# Tuning a minibinder against a phage tail tube protein

The target, a phage tail tube protein: MALTGEKGAIKTGENEITKMENWKLNIKASEVDTTTFDDEGWESYEISTKGYEVSMEGIYNKSDKTGQQAIMTALANGASLPIELYIDKDSEKADFSGNIKITGMDVETAAKDKIKVSIKCKGTGKLEGLEASLPA

The starting binder, 77 residues with three helices: SPLSVRQFKAILRSAGRIARALMPRLAEALRRARSEEERRRAAREFVREFVERMKPFGLTDEDGRLILQMFLRRARQ

Computed backbone of the complex, before any changes:
Amino acid sequence: MALTGEKGAIKTGENEITKMENWKLNIKASEVDTTTFDDEGWESYEISTKGYEVSMEGIYNKSDKTGQQAIMTALANGASLPIELYIDKDSEKADFSGNIKITGMDVETAAKDKIKVSIKCKGTGKLEGLEASLPA
Amino acid sequence: SPLSVRQFKAILRSAGRIARALMPRLAEALRRARSEEERRRAAREFVREFVERMKPFGLTDEDGRLILQMFLRRARQ
Repeated sequence: MALTGEKGAIKTGENEITKMENWKLNIKASEVDTTTFDDEGWESYEISTKGYEVSMEGIYNKSDKTGQQAIMTALANGASLPIELYIDKDSEKADFSGNIKITGMDVETAAKDKIKVSIKCKGTGKLEGLEASLPA
Repeated sequence: SPLSVRQFKAILRSAGRIARALMPRLAEALRRARSEEERRRAAREFVREFVERMKPFGLTDEDGRLILQMFLRRARQ
């Protein structure tokens, strides 16, 4: 299942990753495993989440030391980073969060001397925010 | 194509209504079940029907199962 935040923001730790135009969250899950239900319909009902991936696209920003440069350093070192995804850039809380490793960074020239950047990440643990999306 | 978070939340509202509509049939089938095999079959039928009702939203079988699991985990709490 893929979700997108075209007007949102992305942070790593408390630092914005600047000049990003969108993010995409791809969540992978196995089939539902139902072994038994009790007389009220629930006893053991579990799905195994196989992981998640994050991608982001935007404009290269050489001056973004705590965002884009931190990503390039983490890619070079194989380091994990925290990630926070926002659907509203002015929100105080992230909609989704977790830890990731950078798997790739593509850089390509675009019109008018802009440099496009595409960053791909793989989740390394639990993704937070899915259950908070449920209606009350 | 990817869903916006707004579209996702709208789908979750519909999914909640569908799960609640199917719940009485599951509960009845579990009460009638005479074996673990019959209970598992009732559960698979419930999951299958829920997933089928998610398809008009453009969701895969895996997406439907994920959404159902989210609701079931909250119901256990």

The site includes the target's first strand (Met1 to Thr4), a loop carrying aromatic Phe37, Trp42 and Tyr45, and its final stretch (Leu130 to Ala136). All structures and binding effects here, however plausible, are computed rather than measured.

## Candidate 1

Q: Binder Leu30 (helix 1) has no stable target contact, while Ala43 (helix 2) rests on target Phe37. What comes of changing leucine 30 to lysine and alanine 43 to glutamate?

A: Predicted binding is essentially unchanged, so the starting design stays. Lys30 finds no lasting partner and Glu43 grazes Phe37, suggesting neither charge adds much.

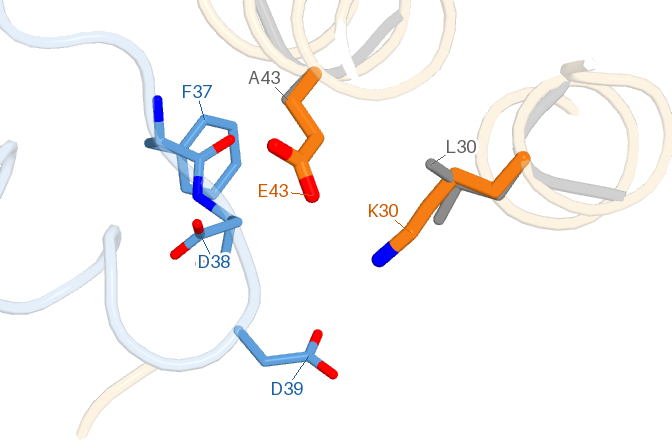
Alanine 43 to glutamate and leucine 30 to lysine near target Phe37, Asp38 and Asp39 (blue), with old side chains (gray) overlaid on the new pose (new side chains orange). Only one of the repeated predictions is pictured each time, with dashes for its possible hydrogen bonds; the text goes by what most predictions agree on, which may be fewer bonds.

## Candidate 2

Q: Binder Ser4 (opening loop) brushes target Thr4, and Lys9 (helix 1) touches target Ser133. What about serine 4 to threonine and lysine 9 to arginine?

A: Predicted binding is improved, and both are kept. The threonine meets target Thr4 and Glu6, while Arg9 forms a salt bridge with target Asp95 and hydrogen-bonds to Ser133. Either the added methyl or arginine's reach could be responsible.

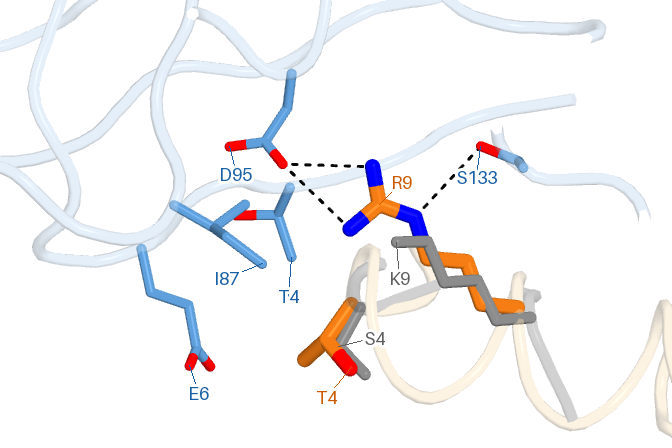
Serine 4 to threonine and lysine 9 to arginine, with target Thr4, Glu6, Asp95 and Ser133.

## Candidate 3

Q: Binder Leu3 pairs its backbone with target Ala2 and Thr4, and Asp63 (helix 3) hydrogen-bonds to target Met1's backbone. How do leucine 3 to glycine and aspartate 63 to proline fare?

A: Predicted binding is far weaker than for the best design so far. No reliable pose emerges, so contacts offer no explanation. Glycine may loosen the pairing, and proline cannot make aspartate's hydrogen bond.

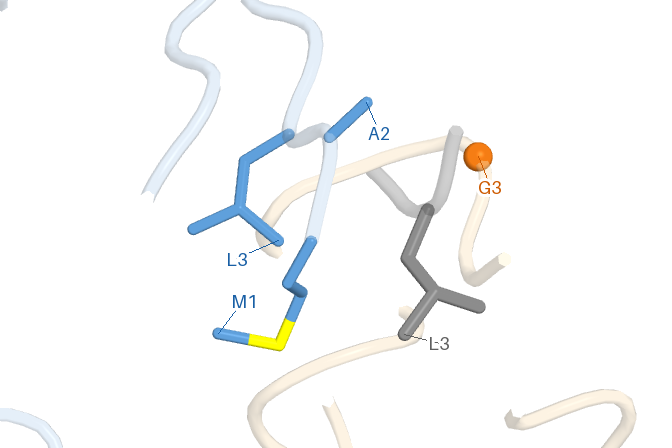
Leucine 3 to glycine, beside target Met1, Ala2 and Leu3.

## Candidate 4

Q: Binder Phe71 (helix 3) lies against target Leu134 and Pro135. What does phenylalanine 71 to valine do?

A: Computed binding goes down. Val71 only skims Leu134, and binder Met70 loses that contact. Valine is probably too short to cover this nonpolar patch.

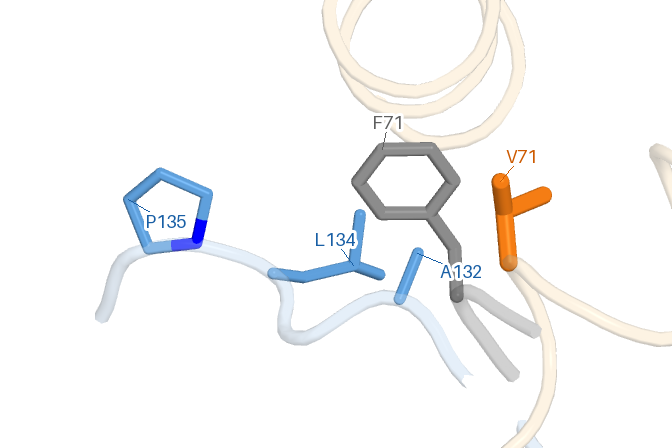
Phenylalanine 71 to valine, near target Leu134 and Pro135.

## Candidate 5

Q: On binder helix 3, Arg65 touches target Val32 and Arg74 touches target Leu134. What follows from arginine 65 to leucine and arginine 74 to methionine?

A: Predicted binding is reduced. Both replacements keep those contacts, but binder Arg73 and Gln77 lose hydrogen bonds to the target, perhaps because the helix shifts.

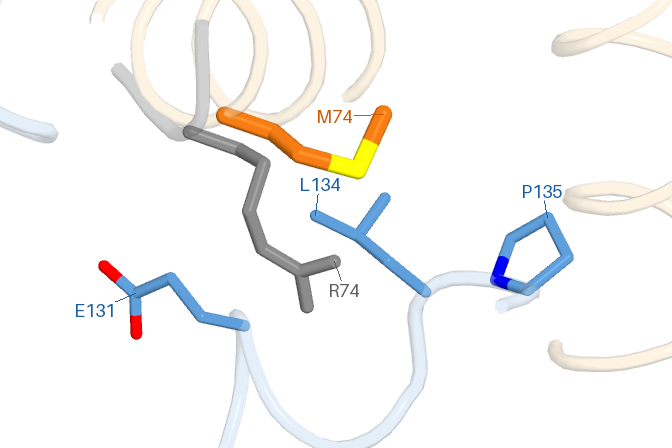
Arginine 74 to methionine, with target Glu131, Leu134 and Pro135.

## Candidate 6

Q: Binder Leu3 and Asp63 both hydrogen-bond to the target's first strand. What about leucine 3 to alanine and aspartate 63 to threonine?

A: The pair is predicted to be strongly deleterious, and the binder cannot be placed with confidence. Disrupting these positions apparently does not require glycine or proline.

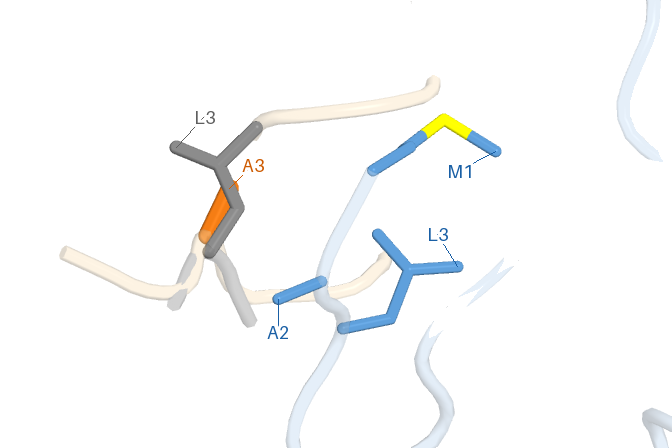
Leucine 3 to alanine, beside target Met1, Ala2 and Leu3.

## Candidate 7

Q: Binder Arg9 engages target Asp95 and Ser133, while Arg74 leans on target Leu134. How do arginine 9 to lysine and arginine 74 to alanine compare?

A: Computed binding goes down sharply. Lys9 keeps the salt bridge but loses the Ser133 hydrogen bond, and Ala74 hardly reaches Leu134. Shortening either side chain may be costly.

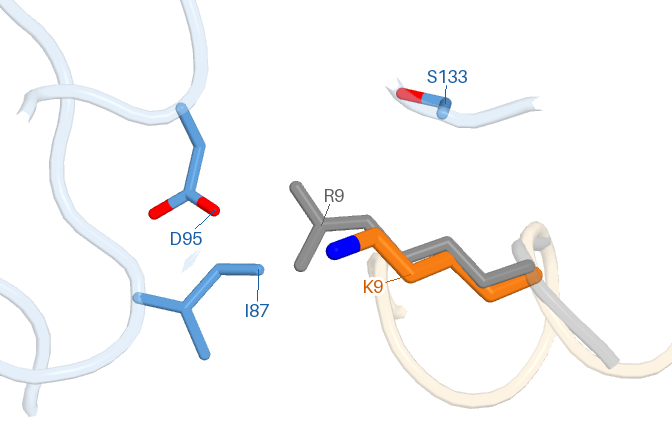
Arginine 9 to lysine, with target Ile87, Asp95 and Ser133.

## Candidate 8

Q: Binder Phe8 (helix 1) sits against target Met1 and Leu3, and Ala43 against target Phe37. What happens with phenylalanine 8 to tyrosine and alanine 43 to glycine?

A: Predicted binding is much weaker. Tyr8 keeps its partners and adds target Ser133, while Gly43 only brushes the target. The hydroxyl may suit its greasy surroundings poorly, or glycine may destabilize helix 2.

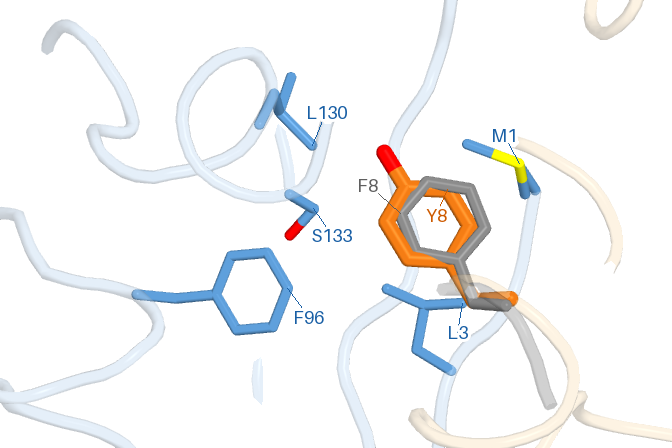
Phenylalanine 8 to tyrosine, among target Met1, Leu3, Phe96 and Ser133.

## Candidate 9

Q: Binder Leu3 pairs with the first strand, and Leu66 (helix 3) nestles among target Met1, Ile27 and Ala29. What about leucine 3 to arginine and leucine 66 to methionine?

A: This is predicted to be deleterious. Both positions keep their contacts, leaving the cause unclear, though binder Arg9 and Glu62 lose hydrogen bonds to the target.

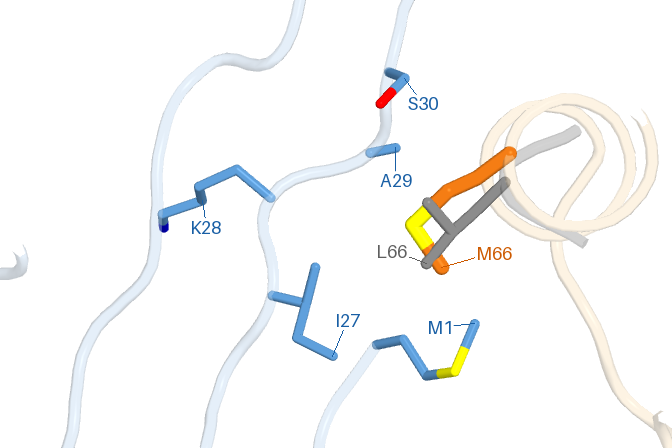
Leucine 66 to methionine, among target Met1, Ile27 and Ala29.

## Candidate 10

Q: Binder Leu12 (helix 1) touches target Ser133 and Leu134, and Leu66 the patch around target Ile27. What do leucine 12 to isoleucine and leucine 66 to histidine bring?

A: Predicted binding is greatly reduced, with no trustworthy pose to inspect. Polar histidine may mismatch that nonpolar patch, or isoleucine's branching may disturb helix 1.

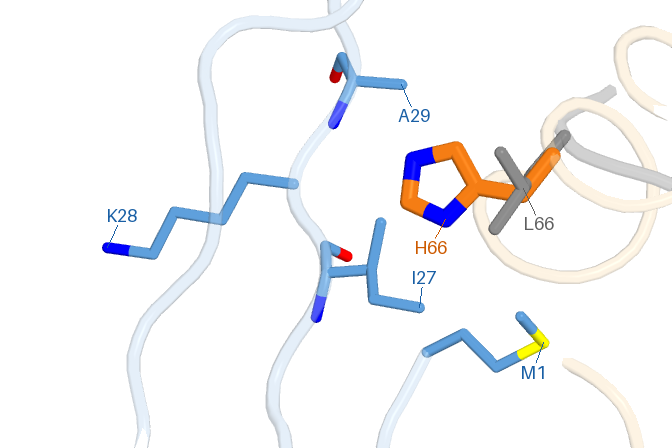
Leucine 66 to histidine, near target Met1, Ile27 and Ala29.

## Candidate 11

Q: Binder Arg73 (helix 3) touches target Ile47 and hydrogen-bonds to its backbone. What is the effect of arginine 73 to tyrosine?

A: Predicted binding is stronger, making this the best design so far. Tyr73 gives up the hydrogen bond and lies against target Ile47 and Glu131. A rigid ring plausibly fits this surface better than a flexible chain.

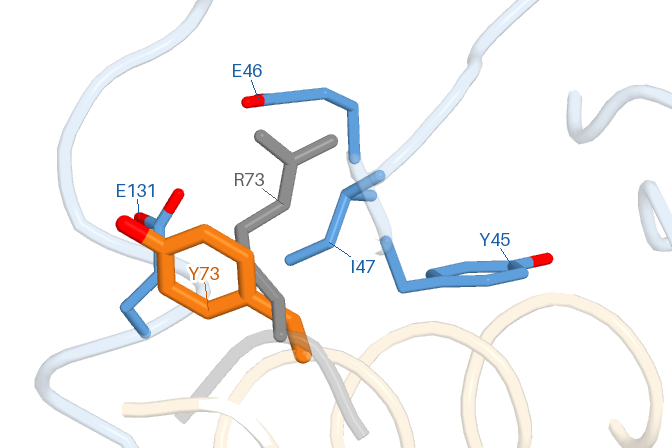
Arginine 73 to tyrosine, with target Glu46, Ile47 and Glu131.

## Candidate 12

Q: Binder Leu26 (helix 1) and Leu72 (helix 3) both contact target Phe37 and Trp42, and Leu72 also meets target Tyr45. How do leucine 26 to valine and leucine 72 to aspartate fare?

A: Computed binding goes down steeply, and the pose is uncertain. Burying a charge among aromatic rings is a likely penalty, though the shorter valine may contribute.

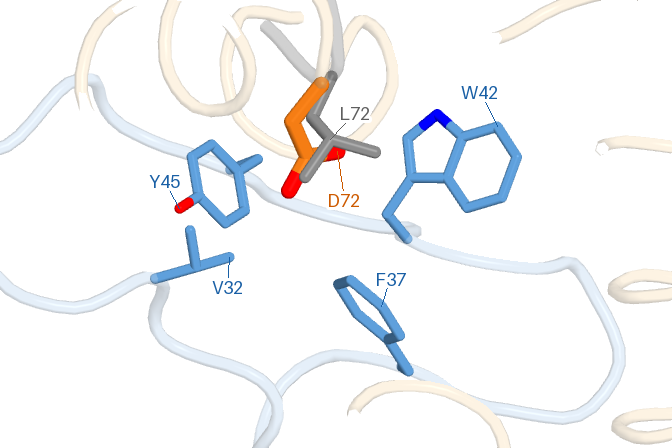
Leucine 72 to aspartate, overlaid on the earlier pose with target Phe37, Trp42 and Tyr45.

## Candidate 13

Q: Binder Leu72 faces those same rings, and nearby Ala75 touches target Trp42. What about leucine 72 to valine and alanine 75 to valine?

A: Predicted binding is far weaker. Both valines touch Trp42, but Val72 misses target Phe37, and contacts with target Thr4 are lost too. Shape seems to matter here alongside hydrophobicity.

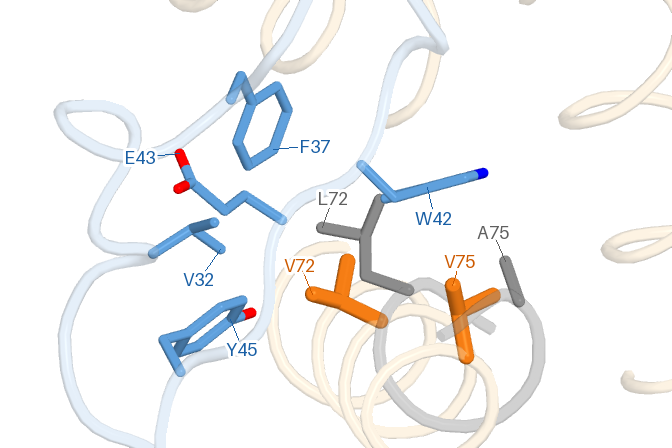
Leucine 72 to valine and alanine 75 to valine, with target Phe37, Trp42 and Tyr45.

## Candidate 14

Q: Binder Pro2 (opening loop) touches target Ala2, Leu3 and Thr4, while Arg44 (helix 2) has no consistent partner. What comes of proline 2 to glutamate and arginine 44 to glutamine?

A: The pair is predicted to be beneficial and carries forward. Glu2 forms a salt bridge with target Lys24, while Gln44 remains unengaged. The charge pairing is the likelier cause, though neither substitution is tested alone.

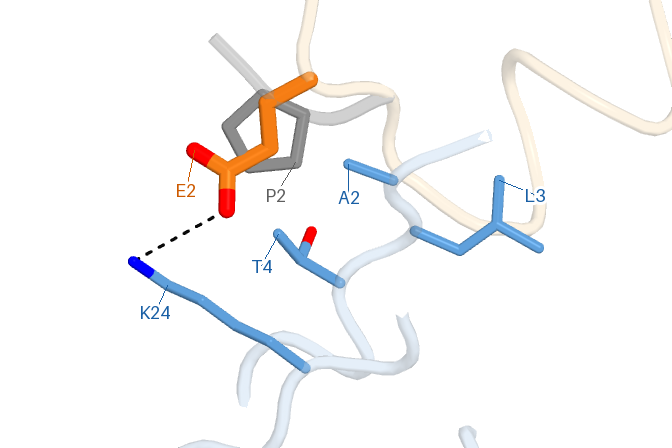
Proline 2 to glutamate, near target Thr4 and Lys24.

## Candidate 15

Q: Binder Asp63 hydrogen-bonds to target Met1, as Ala75's backbone does to target Trp42. What happens with aspartate 63 to asparagine and alanine 75 to glutamate?

A: Predicted binding is sharply reduced. Asn63 preserves the Met1 contacts, but Glu75 disengages, and binder Met23 and Leu72 lose interactions with Trp42. That suggests trouble around the tryptophan, without clearing asparagine.

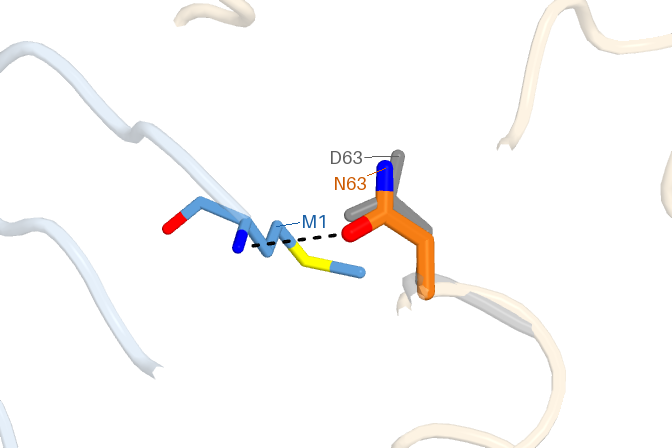
Aspartate 63 to asparagine, beside target Met1.

## Candidate 16

Q: On binder helix 3, Glu62 and Asp63 hydrogen-bond to the backbones of target Ala29 and Met1, respectively. What about glutamate 62 to arginine and aspartate 63 to proline?

A: Computed binding goes far down. Arg62 just grazes target Glu31, and Pro63 still touches Met1, but both hydrogen bonds vanish, possibly unseating this end of the helix.

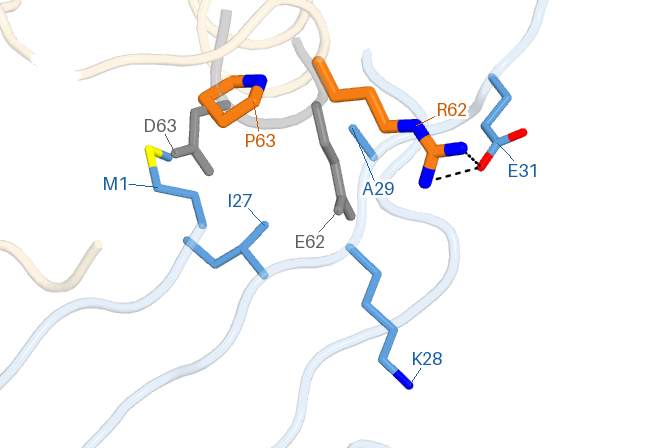
Glutamate 62 to arginine and aspartate 63 to proline, with target Met1, Ala29 and Glu31.

## Candidate 17

Q: Binder Arg39 (helix 2) touches target Asp38, and Tyr73 covers target Glu46, Ile47 and Glu131. What do arginine 39 to tryptophan and tyrosine 73 to arginine do?

A: Together they are predicted to be highly deleterious. Trp39 touches target Asp38 and Asp39, while Arg73 trades the ring's packing for a salt bridge with Glu131. This fits candidate 11's preference for tyrosine, although tryptophan may share the blame.

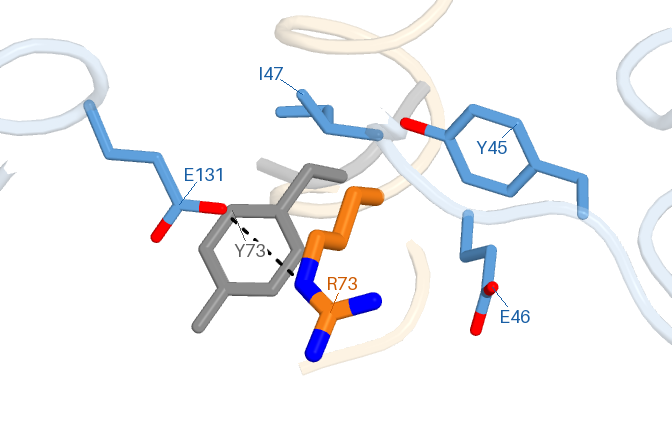
Tyrosine 73 to arginine, with target Glu46, Ile47 and Glu131.

## What this target wants

The best design overall is candidate 14: SELTVRQFRAILRSAGRIARALMPRLAEALRRARSEEERRRAAQEFVREFVERMKPFGLTDEDGRLILQMFLYRARQ

Its predicted binding is far stronger than at the start, with a confidently modelled interface. It carries proline 2 to glutamate, serine 4 to threonine, lysine 9 to arginine, arginine 44 to glutamine and arginine 73 to tyrosine.

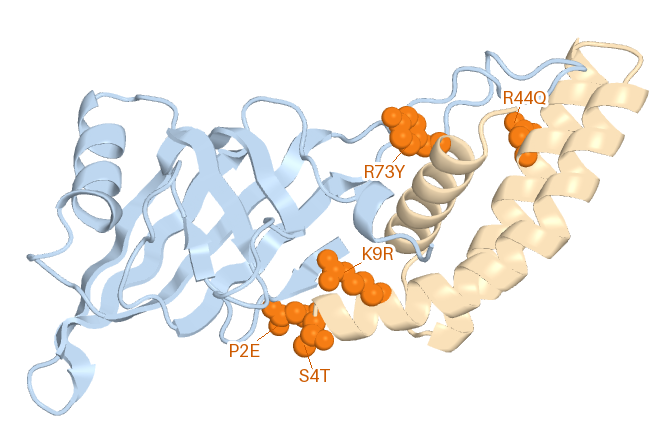
The final complex, with the target pale blue, the binder pale orange and substituted side chains as orange spheres.

The predictions favor backbone pairing of binder Leu3 and Val5 with the target's first strand, flanked by complementary charges: binder Glu2 opposite target Lys24, and binder Arg9 opposite target Asp95. They also favor nonpolar Phe8 and Leu66 around target Met1, with binder Glu62 and Asp63 hydrogen-bonding to the target's backbone.

Further along helix 3, they favor Leu72 and a small Ala75 against the target's aromatic loop, Phe71 and a long Arg74 over target Leu134, and Tyr73 on target Ile47. Only the aromatic preferences at 71 and 73 rest on single substitutions.

The paired substitutions suggest avoiding shorter side chains at packed positions, polar groups in nonpolar patches, acids beside target Trp42, and replacements for binder Leu3 or Asp63.